The binder covers a surface on an Erysipelothrix restriction endonuclease where short helical stretches meet several loops, mixing nonpolar side chains with charged ones. It is a 94-residue minibinder that meets this surface with its second and third helices.

Target sequence: MSFISSLFKTRTPKHILEVRNQKEFINYFLELLPLLGYDSIQVPESKYAHGVNVVAKKDGMRCAFKIVFNPREVGTEPISELAAALVFHKAKIGIVVTNGAFTEKAEQYSNIKRINLWDVYHLDKLETRLNL

Starting binder sequence: DDDDAEFEALLKENDEGISPKDRKYLRKMRRLYRRAYRKEMREYRAAKKAGDKEAARAAKEMAKKIKKQLKTLMKALKKRFRRRYRREQAAAAQ

The two are predicted to dock like this:
């Protein structure tokens, strides 16, 4: 029994496409983050969240994550919301995460706002890397 | 069955009018959906053979959801990628 298995309560990690709703997506992501080397993982209380679902640290940098369950295309709104919330969470890095894709406008806007985008393809690549 | 045939058709749709780079992205997207769909269908068949009606229904519903998600996503991406390719070809002709 590995240390990772004890953190996940005997569940087998699920693939991103097996996630069925927003709550499951957040739980999936909370299980993924430690495997990627994030620590200090927190889910902000709703009244202090300002639209941020998860905050964590990696390599000494505080990251804020906005998780959007949308198997189609995500536009600019979550990016704008996360960018505005970074200072509240004292986050240096913002990442919008989805189980679908981002529109062309979202990709352009994310470059302007310096927000990172993780789509379903990105998450699948991370899962593949971790099975190494 | 009809769901399997429809899913396989989505995997084999042609990508005419789409750049090589964007076609590569579509192939990778199809591969990840194919893997997930086939996993659920294996679970469905195993559950049916075992007489586990609840597990069979759950696996089949997940497979149908994966198919619907792929169909919707492919429609949006191919439309956007074909539009992008036409713009690129028009610019190259100038």

All structures and effects here are computed by modelling and comparing interfaces, and none is measured. Every mutation is in the binder, and each trial is made from and compared with the best design so far.

Are glutamine in place of Met62 and tyrosine in place of Arg80 expected to increase affinity?

Result: No, a large decrease is expected. On helix 3, Met62 rests against target Glu18 and Arg20, while Arg80 forms a salt bridge with target Glu73 and a hydrogen bond to the backbone of target Phe102. The variant has no reliable placement. Lost packing or lost charge could be responsible, and the starting design stays.

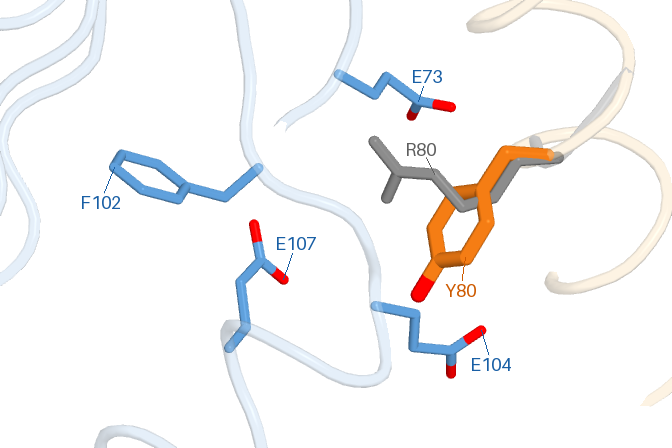
Tyrosine in place of Arg80, overlaid on the earlier pose near target Glu73, Phe102, Glu104 and Glu107, with the old side chain gray, the new one orange and target residues blue. The close-ups each come from a single predicted structure, whose polar contacts are dashed; the discussion ignores those that don't recur across predictions.

Is the variant with methionine in place of Lys65 predicted to be the better binder?

Result: Yes, predicted better. On helix 3, lysine lies against target Arg20, whereas methionine touches both Arg20 and Glu18. A neutral, flexible chain probably covers their carbon stems without setting one positive charge beside another. Met65 is carried forward.

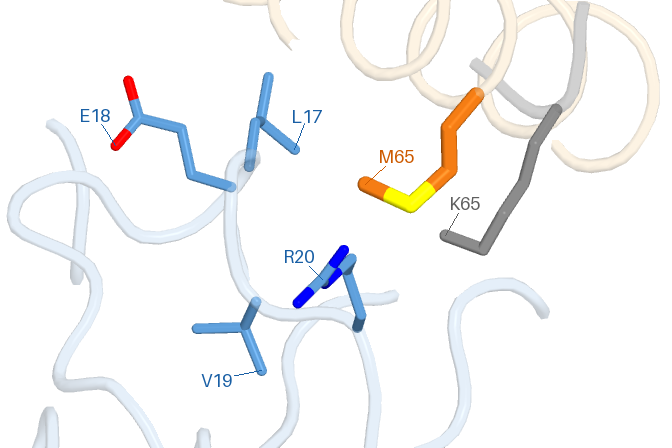
Methionine in place of Lys65, beside target Glu18 and Arg20.

Tyrosine in place of Arg35, with lysine in place of Met62: good idea or bad idea for binding?

Result: Bad idea; predicted binding drops sharply, and no dependable pose emerges. Tyrosine cannot keep the salt bridge from Arg35, on helix 2, to target Asp124. Lysine brings positive charge to where Met62 meets target Arg20. Either could hurt, and neither is kept.

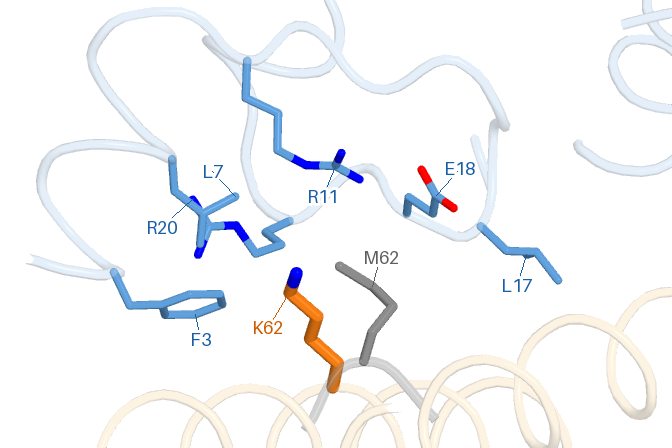
Lysine in place of Met62, near target Leu17, Glu18 and Arg20.

Are phenylalanine in place of Glu54 and valine in place of Gln69 likely to hurt the interaction?

Result: Yes, they likely hurt it badly, leaving the binder's position uncertain. Both sit on helix 3, where Glu54 has no stable target contact and Gln69 leans on target Pro71. Short, branched valine may suit that spot poorly, but the phenylalanine cannot be ruled out. Both are dropped.

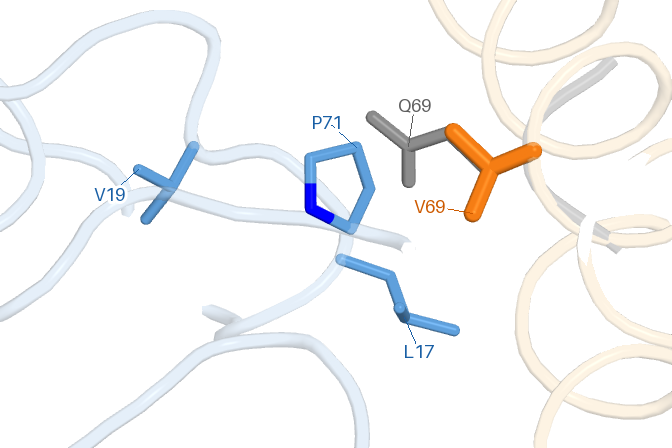
Valine in place of Gln69, overlaid on the earlier pose near target Leu17, Val19 and Pro71.

Would tyrosine in place of Lys39 and asparagine in place of Ala58 be a gain or a loss for binding?

Result: A large predicted loss, so both are discarded. On helix 2, Lys39 forms a salt bridge with target Glu18, which tyrosine only grazes. Position 58 makes no lasting target contact in either form. The missing charge pair is the likelier cause, though it is not tested alone.

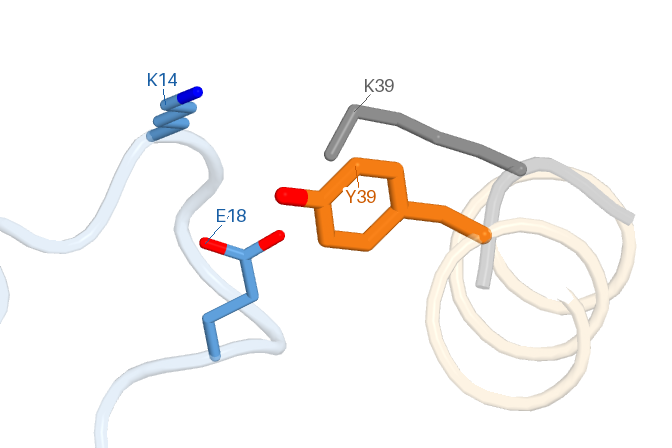
Tyrosine in place of Lys39, near target Lys14 and Glu18.

Are histidine in place of Lys28 and proline in place of Ala76 expected to increase affinity?

Result: No, little change is expected, and the pair is set aside. On helix 2, histidine lies against target Tyr121 as lysine does. On helix 3, proline loses most of alanine's contact with target Glu73. Elsewhere, binder Tyr25 gains packing on target Tyr121, and binder Arg80 and Arg84 pair with target Glu107, so gains and losses may cancel.

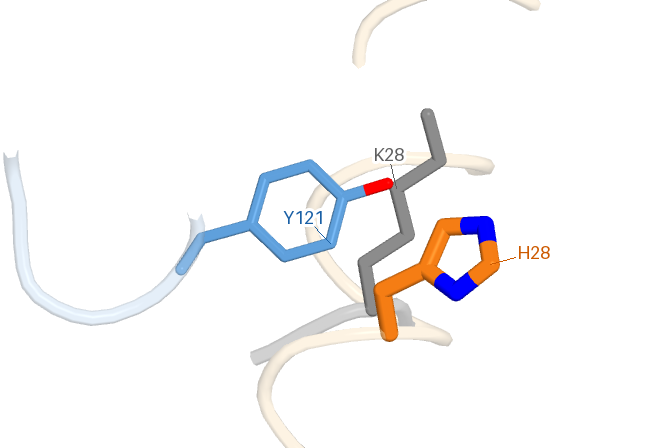
Histidine in place of Lys28, beside target Tyr121.

Is the variant with threonine in place of Tyr25 and proline in place of Ala36 predicted to be the better binder?

Result: No, predicted far worse, and it is not kept. Threonine loses Tyr25's hydrogen bond to target Asp119. Proline still touches target Leu17, as alanine does, but may distort helix 2. Along that helix, Met29 loses target Val120, and Arg35 and Lys39 lose their salt bridges to target Asp124 and Glu18.

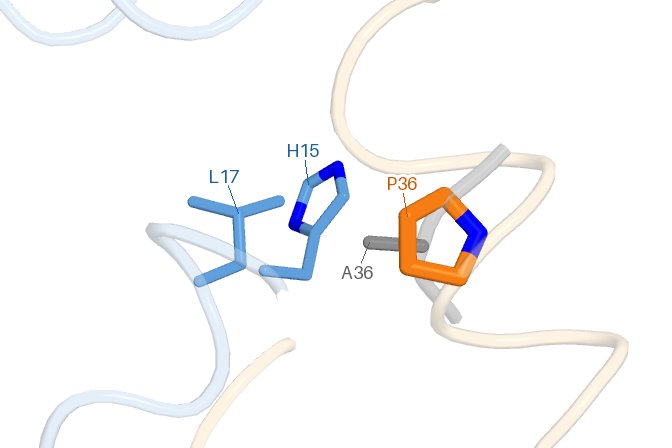
Proline in place of Ala36, near target His15 and Leu17.

Histidine in place of Leu32, with lysine in place of Arg84: good idea or bad idea for binding?

Result: Bad idea; predicted affinity falls steeply and the binder sits differently. From helix 2, Leu32 nestles among target Leu17, Val120, Tyr121 and Asp124, but histidine retains only Leu17. A polar ring plausibly fits this largely nonpolar patch poorly. On helix 3, lysine also loses Arg84's salt bridge to target Glu104. Neither mutation stays.

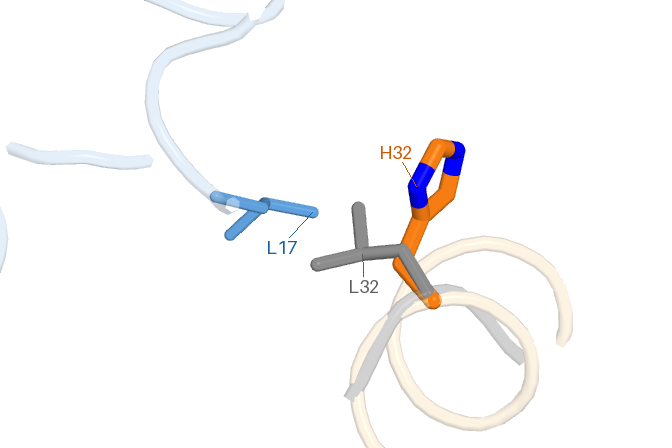
Histidine in place of Leu32 near target Leu17, with the old binder overlaid on the new pose.

Are tyrosine in place of Lys28 and aspartate in place of Tyr33 likely to hurt the interaction?

Result: Yes, they likely hurt it severely, and both are dropped. Lys28 contacts target Tyr121, and Tyr33, also on helix 2, covers target Leu17. The variant yields no trustworthy pose. Putting a charge against leucine is a plausible cause, although the bulkier residue at 28 may contribute.

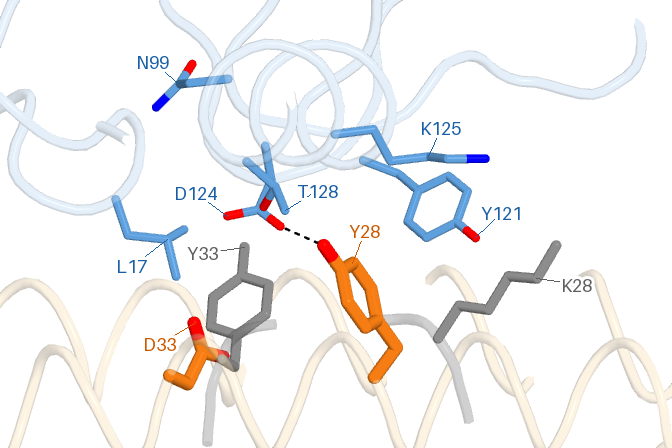
Tyrosine in place of Lys28 and aspartate in place of Tyr33, near target Leu17, Asn99, Tyr121 and Asp124.

Would isoleucine in place of Tyr33 and aspartate in place of Thr72 be a gain or a loss for binding?

Result: A predicted loss, so neither is kept. Isoleucine still touches target Leu17. On helix 3, aspartate keeps threonine's packing on target Arg72 and adds a salt bridge to it. Binder Gln69 also gains hydrogen bonds to the backbone of target Pro71 and Asn99. These contacts do not explain the decline.

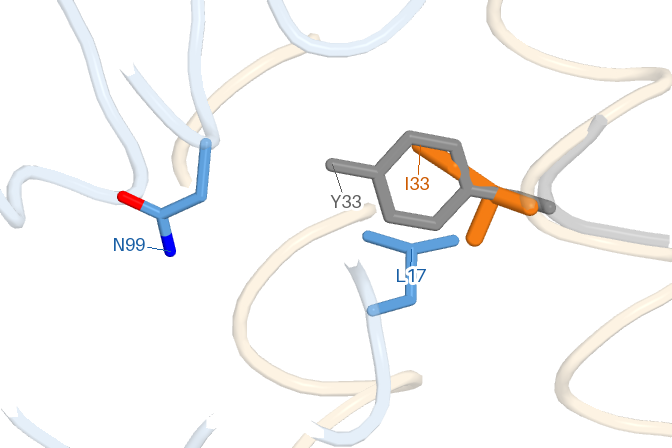
Isoleucine in place of Tyr33, near target Leu17 and Asn99.

Are methionine in place of Leu32 and phenylalanine in place of Tyr33 expected to increase affinity?

Result: Yes, an increase is expected, and both are carried forward. Methionine keeps target Leu17, Val120 and Asp124 but gives up Tyr121, which binder Tyr25 now packs against. Phenylalanine covers target Leu17 as tyrosine does. Binder Gln69 gains the same backbone bonds as in the previous trial, so those alone do not ensure improvement. A better nonpolar fit is possible, but neither mutation is isolated.

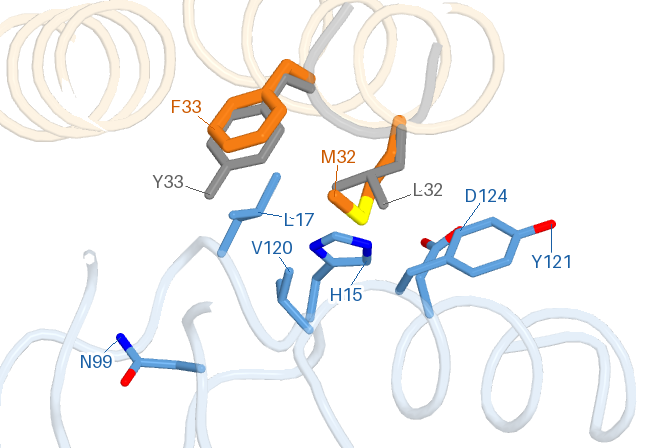
Methionine in place of Leu32 and phenylalanine in place of Tyr33, near target Leu17, Val120, Tyr121 and Asp124.

Is the variant with isoleucine in place of Met29 and lysine in place of Arg80 predicted to be the better binder?

Result: Yes, predicted better, and both mutations stay. On helix 2, isoleucine keeps target Tyr121 but loses Val120. Lysine preserves arginine's contacts with target Phe102 and Glu104, adds Thr103, and trades the Glu73 salt bridge for one with Glu107. Binder Leu73 now meets target Gly100 and Ala101, and binder Leu77 also reaches Ala101, while Gln69 loses its backbone bonds and its packing on target Pro71. Helix 3 may sit more snugly on this loop.

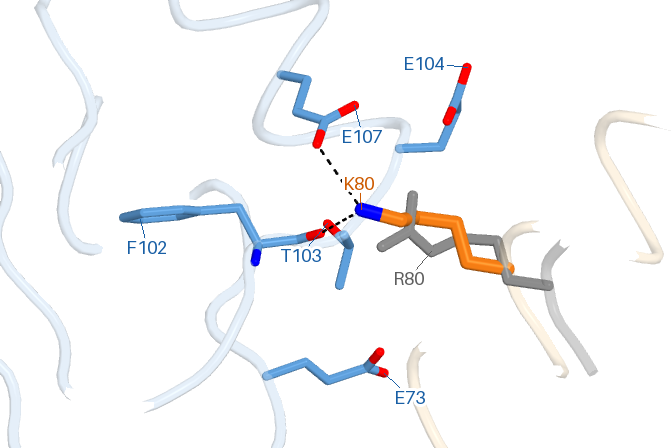
Lysine in place of Arg80, near target Glu73, Phe102, Thr103, Glu104 and Glu107.

Tyrosine in place of Phe33, with asparagine in place of Gln69: good idea or bad idea for binding?

Result: Neither, really; predicted binding holds steady. Both rings cover target Leu17, suggesting that the hydroxyl matters little. Asparagine rests on target Pro71, which glutamine by now only brushes, without evident benefit. The best design so far is unchanged.

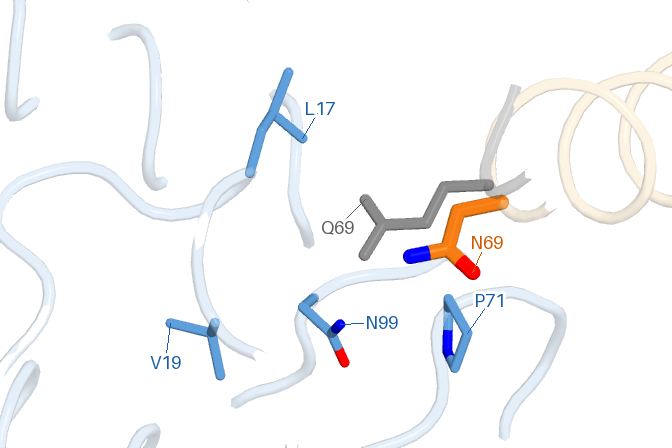
Asparagine in place of Gln69, near target Pro71 and Asn99.

Are glutamine in place of Met32 and alanine in place of Leu73 likely to hurt the interaction?

Result: Yes, they likely hurt it greatly, and no convincing pose remains. Met32 lies against target Val120 and Asp124, and Leu73 against target Gly100 and Ala101. One mutation adds polarity and the other removes bulk, so nonpolar packing may suffer on both helices. Both are rejected.

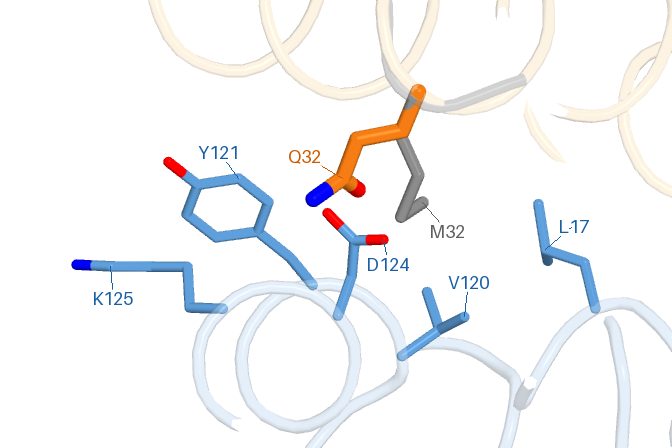
Glutamine in place of Met32, overlaid on the earlier pose near target Leu17, Val120 and Asp124.

Would histidine in place of Lys28 and histidine in place of Gln69 be a gain or a loss for binding?

Result: A predicted gain, and both are carried forward. His28 keeps target Tyr121, adds Lys125 and hydrogen bonds to Asp124. His69 turns glutamine's glancing contacts into packing on target Pro71 and Asn99, with a hydrogen bond to the Asn99 backbone. Binder Thr72 gains target Pro71, while Met32 loses target Val120. Rings that both pack and hydrogen bond seem to suit these sites. His28 brings no net gain in its earlier pairing with proline, however, and the credit cannot be divided.

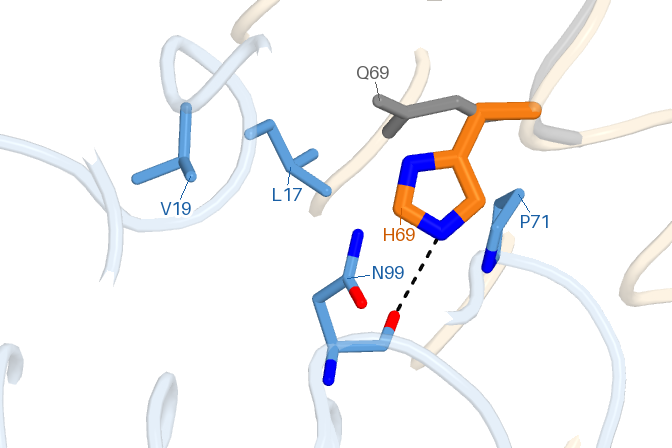
Histidine in place of Gln69, beside target Pro71 and Asn99.

Are arginine in place of His28 and valine in place of Thr72 expected to increase affinity?

Result: No, essentially no change is expected, and neither is kept. Arginine retains target Tyr121 and Lys125, forms a salt bridge with Asp124 and hydrogen bonds to Thr128. Valine, like threonine, touches target Pro71 and Arg72. Binder Met32 regains target Val120, and His69 bonds to the target Pro71 backbone, yet these additions bring no clear benefit.

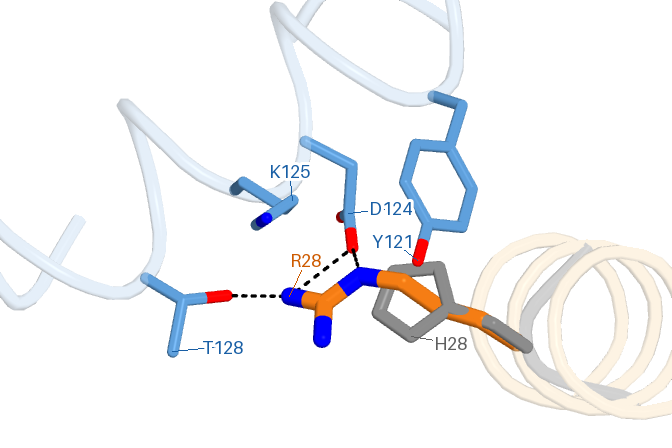
Arginine in place of His28, near target Tyr121, Asp124, Lys125 and Thr128.

The best design overall carries His28, Ile29, Met32, Phe33, Met65, His69 and Lys80. It is predicted to bind far better than the starting design, with a confidently modelled interface.

Final binder sequence: DDDDAEFEALLKENDEGISPKDRKYLRHIRRMFRRAYRKEMREYRAAKKAGDKEAARAAKEMAKMIKKHLKTLMKALKKKFRRRYRREQAAAAQ

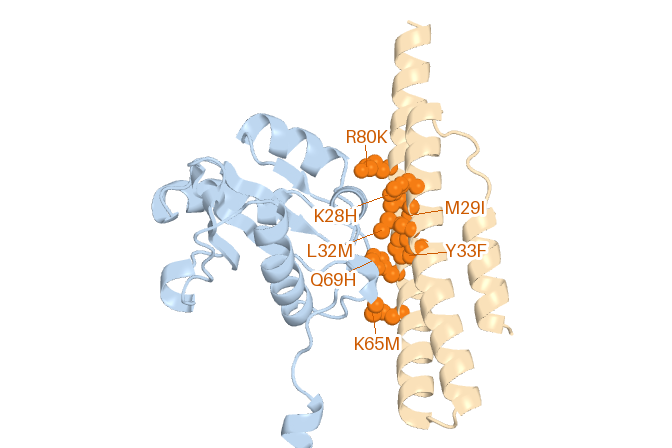
The final complex, with the target pale blue, the binder pale orange and side chains that differ from the start as orange spheres.

The predictions favor nonpolar packing supported by well-placed positive charges, although most of the evidence comes from paired mutations. On binder helix 2, they favor nonpolar residues at 29 and 32 and an aromatic ring at 33, facing the target patch around Leu17 and Tyr121. Binder Tyr25, histidine or arginine at 28, Arg35 and Lys39 supply polar partners for target Asp119, Asp124 and Glu18.

On binder helix 3, they favor methionines at 62 and 65 beside target Arg20, with Met65 the only improvement tested alone. Further along, they favor histidine at 69 against target Pro71 and Asn99, leucines at 73 and 77 over target Gly100 and Ala101, and positive side chains at 80, 84 and 87 facing target Glu104 and Glu107.

They argue against polar residues at binder positions 32 and 62, aspartate at 33, proline at 36, and tyrosine replacing the positive charges at 35, 39 or 80. Extra salt bridges or hydrogen bonds do not by themselves ensure better predicted binding.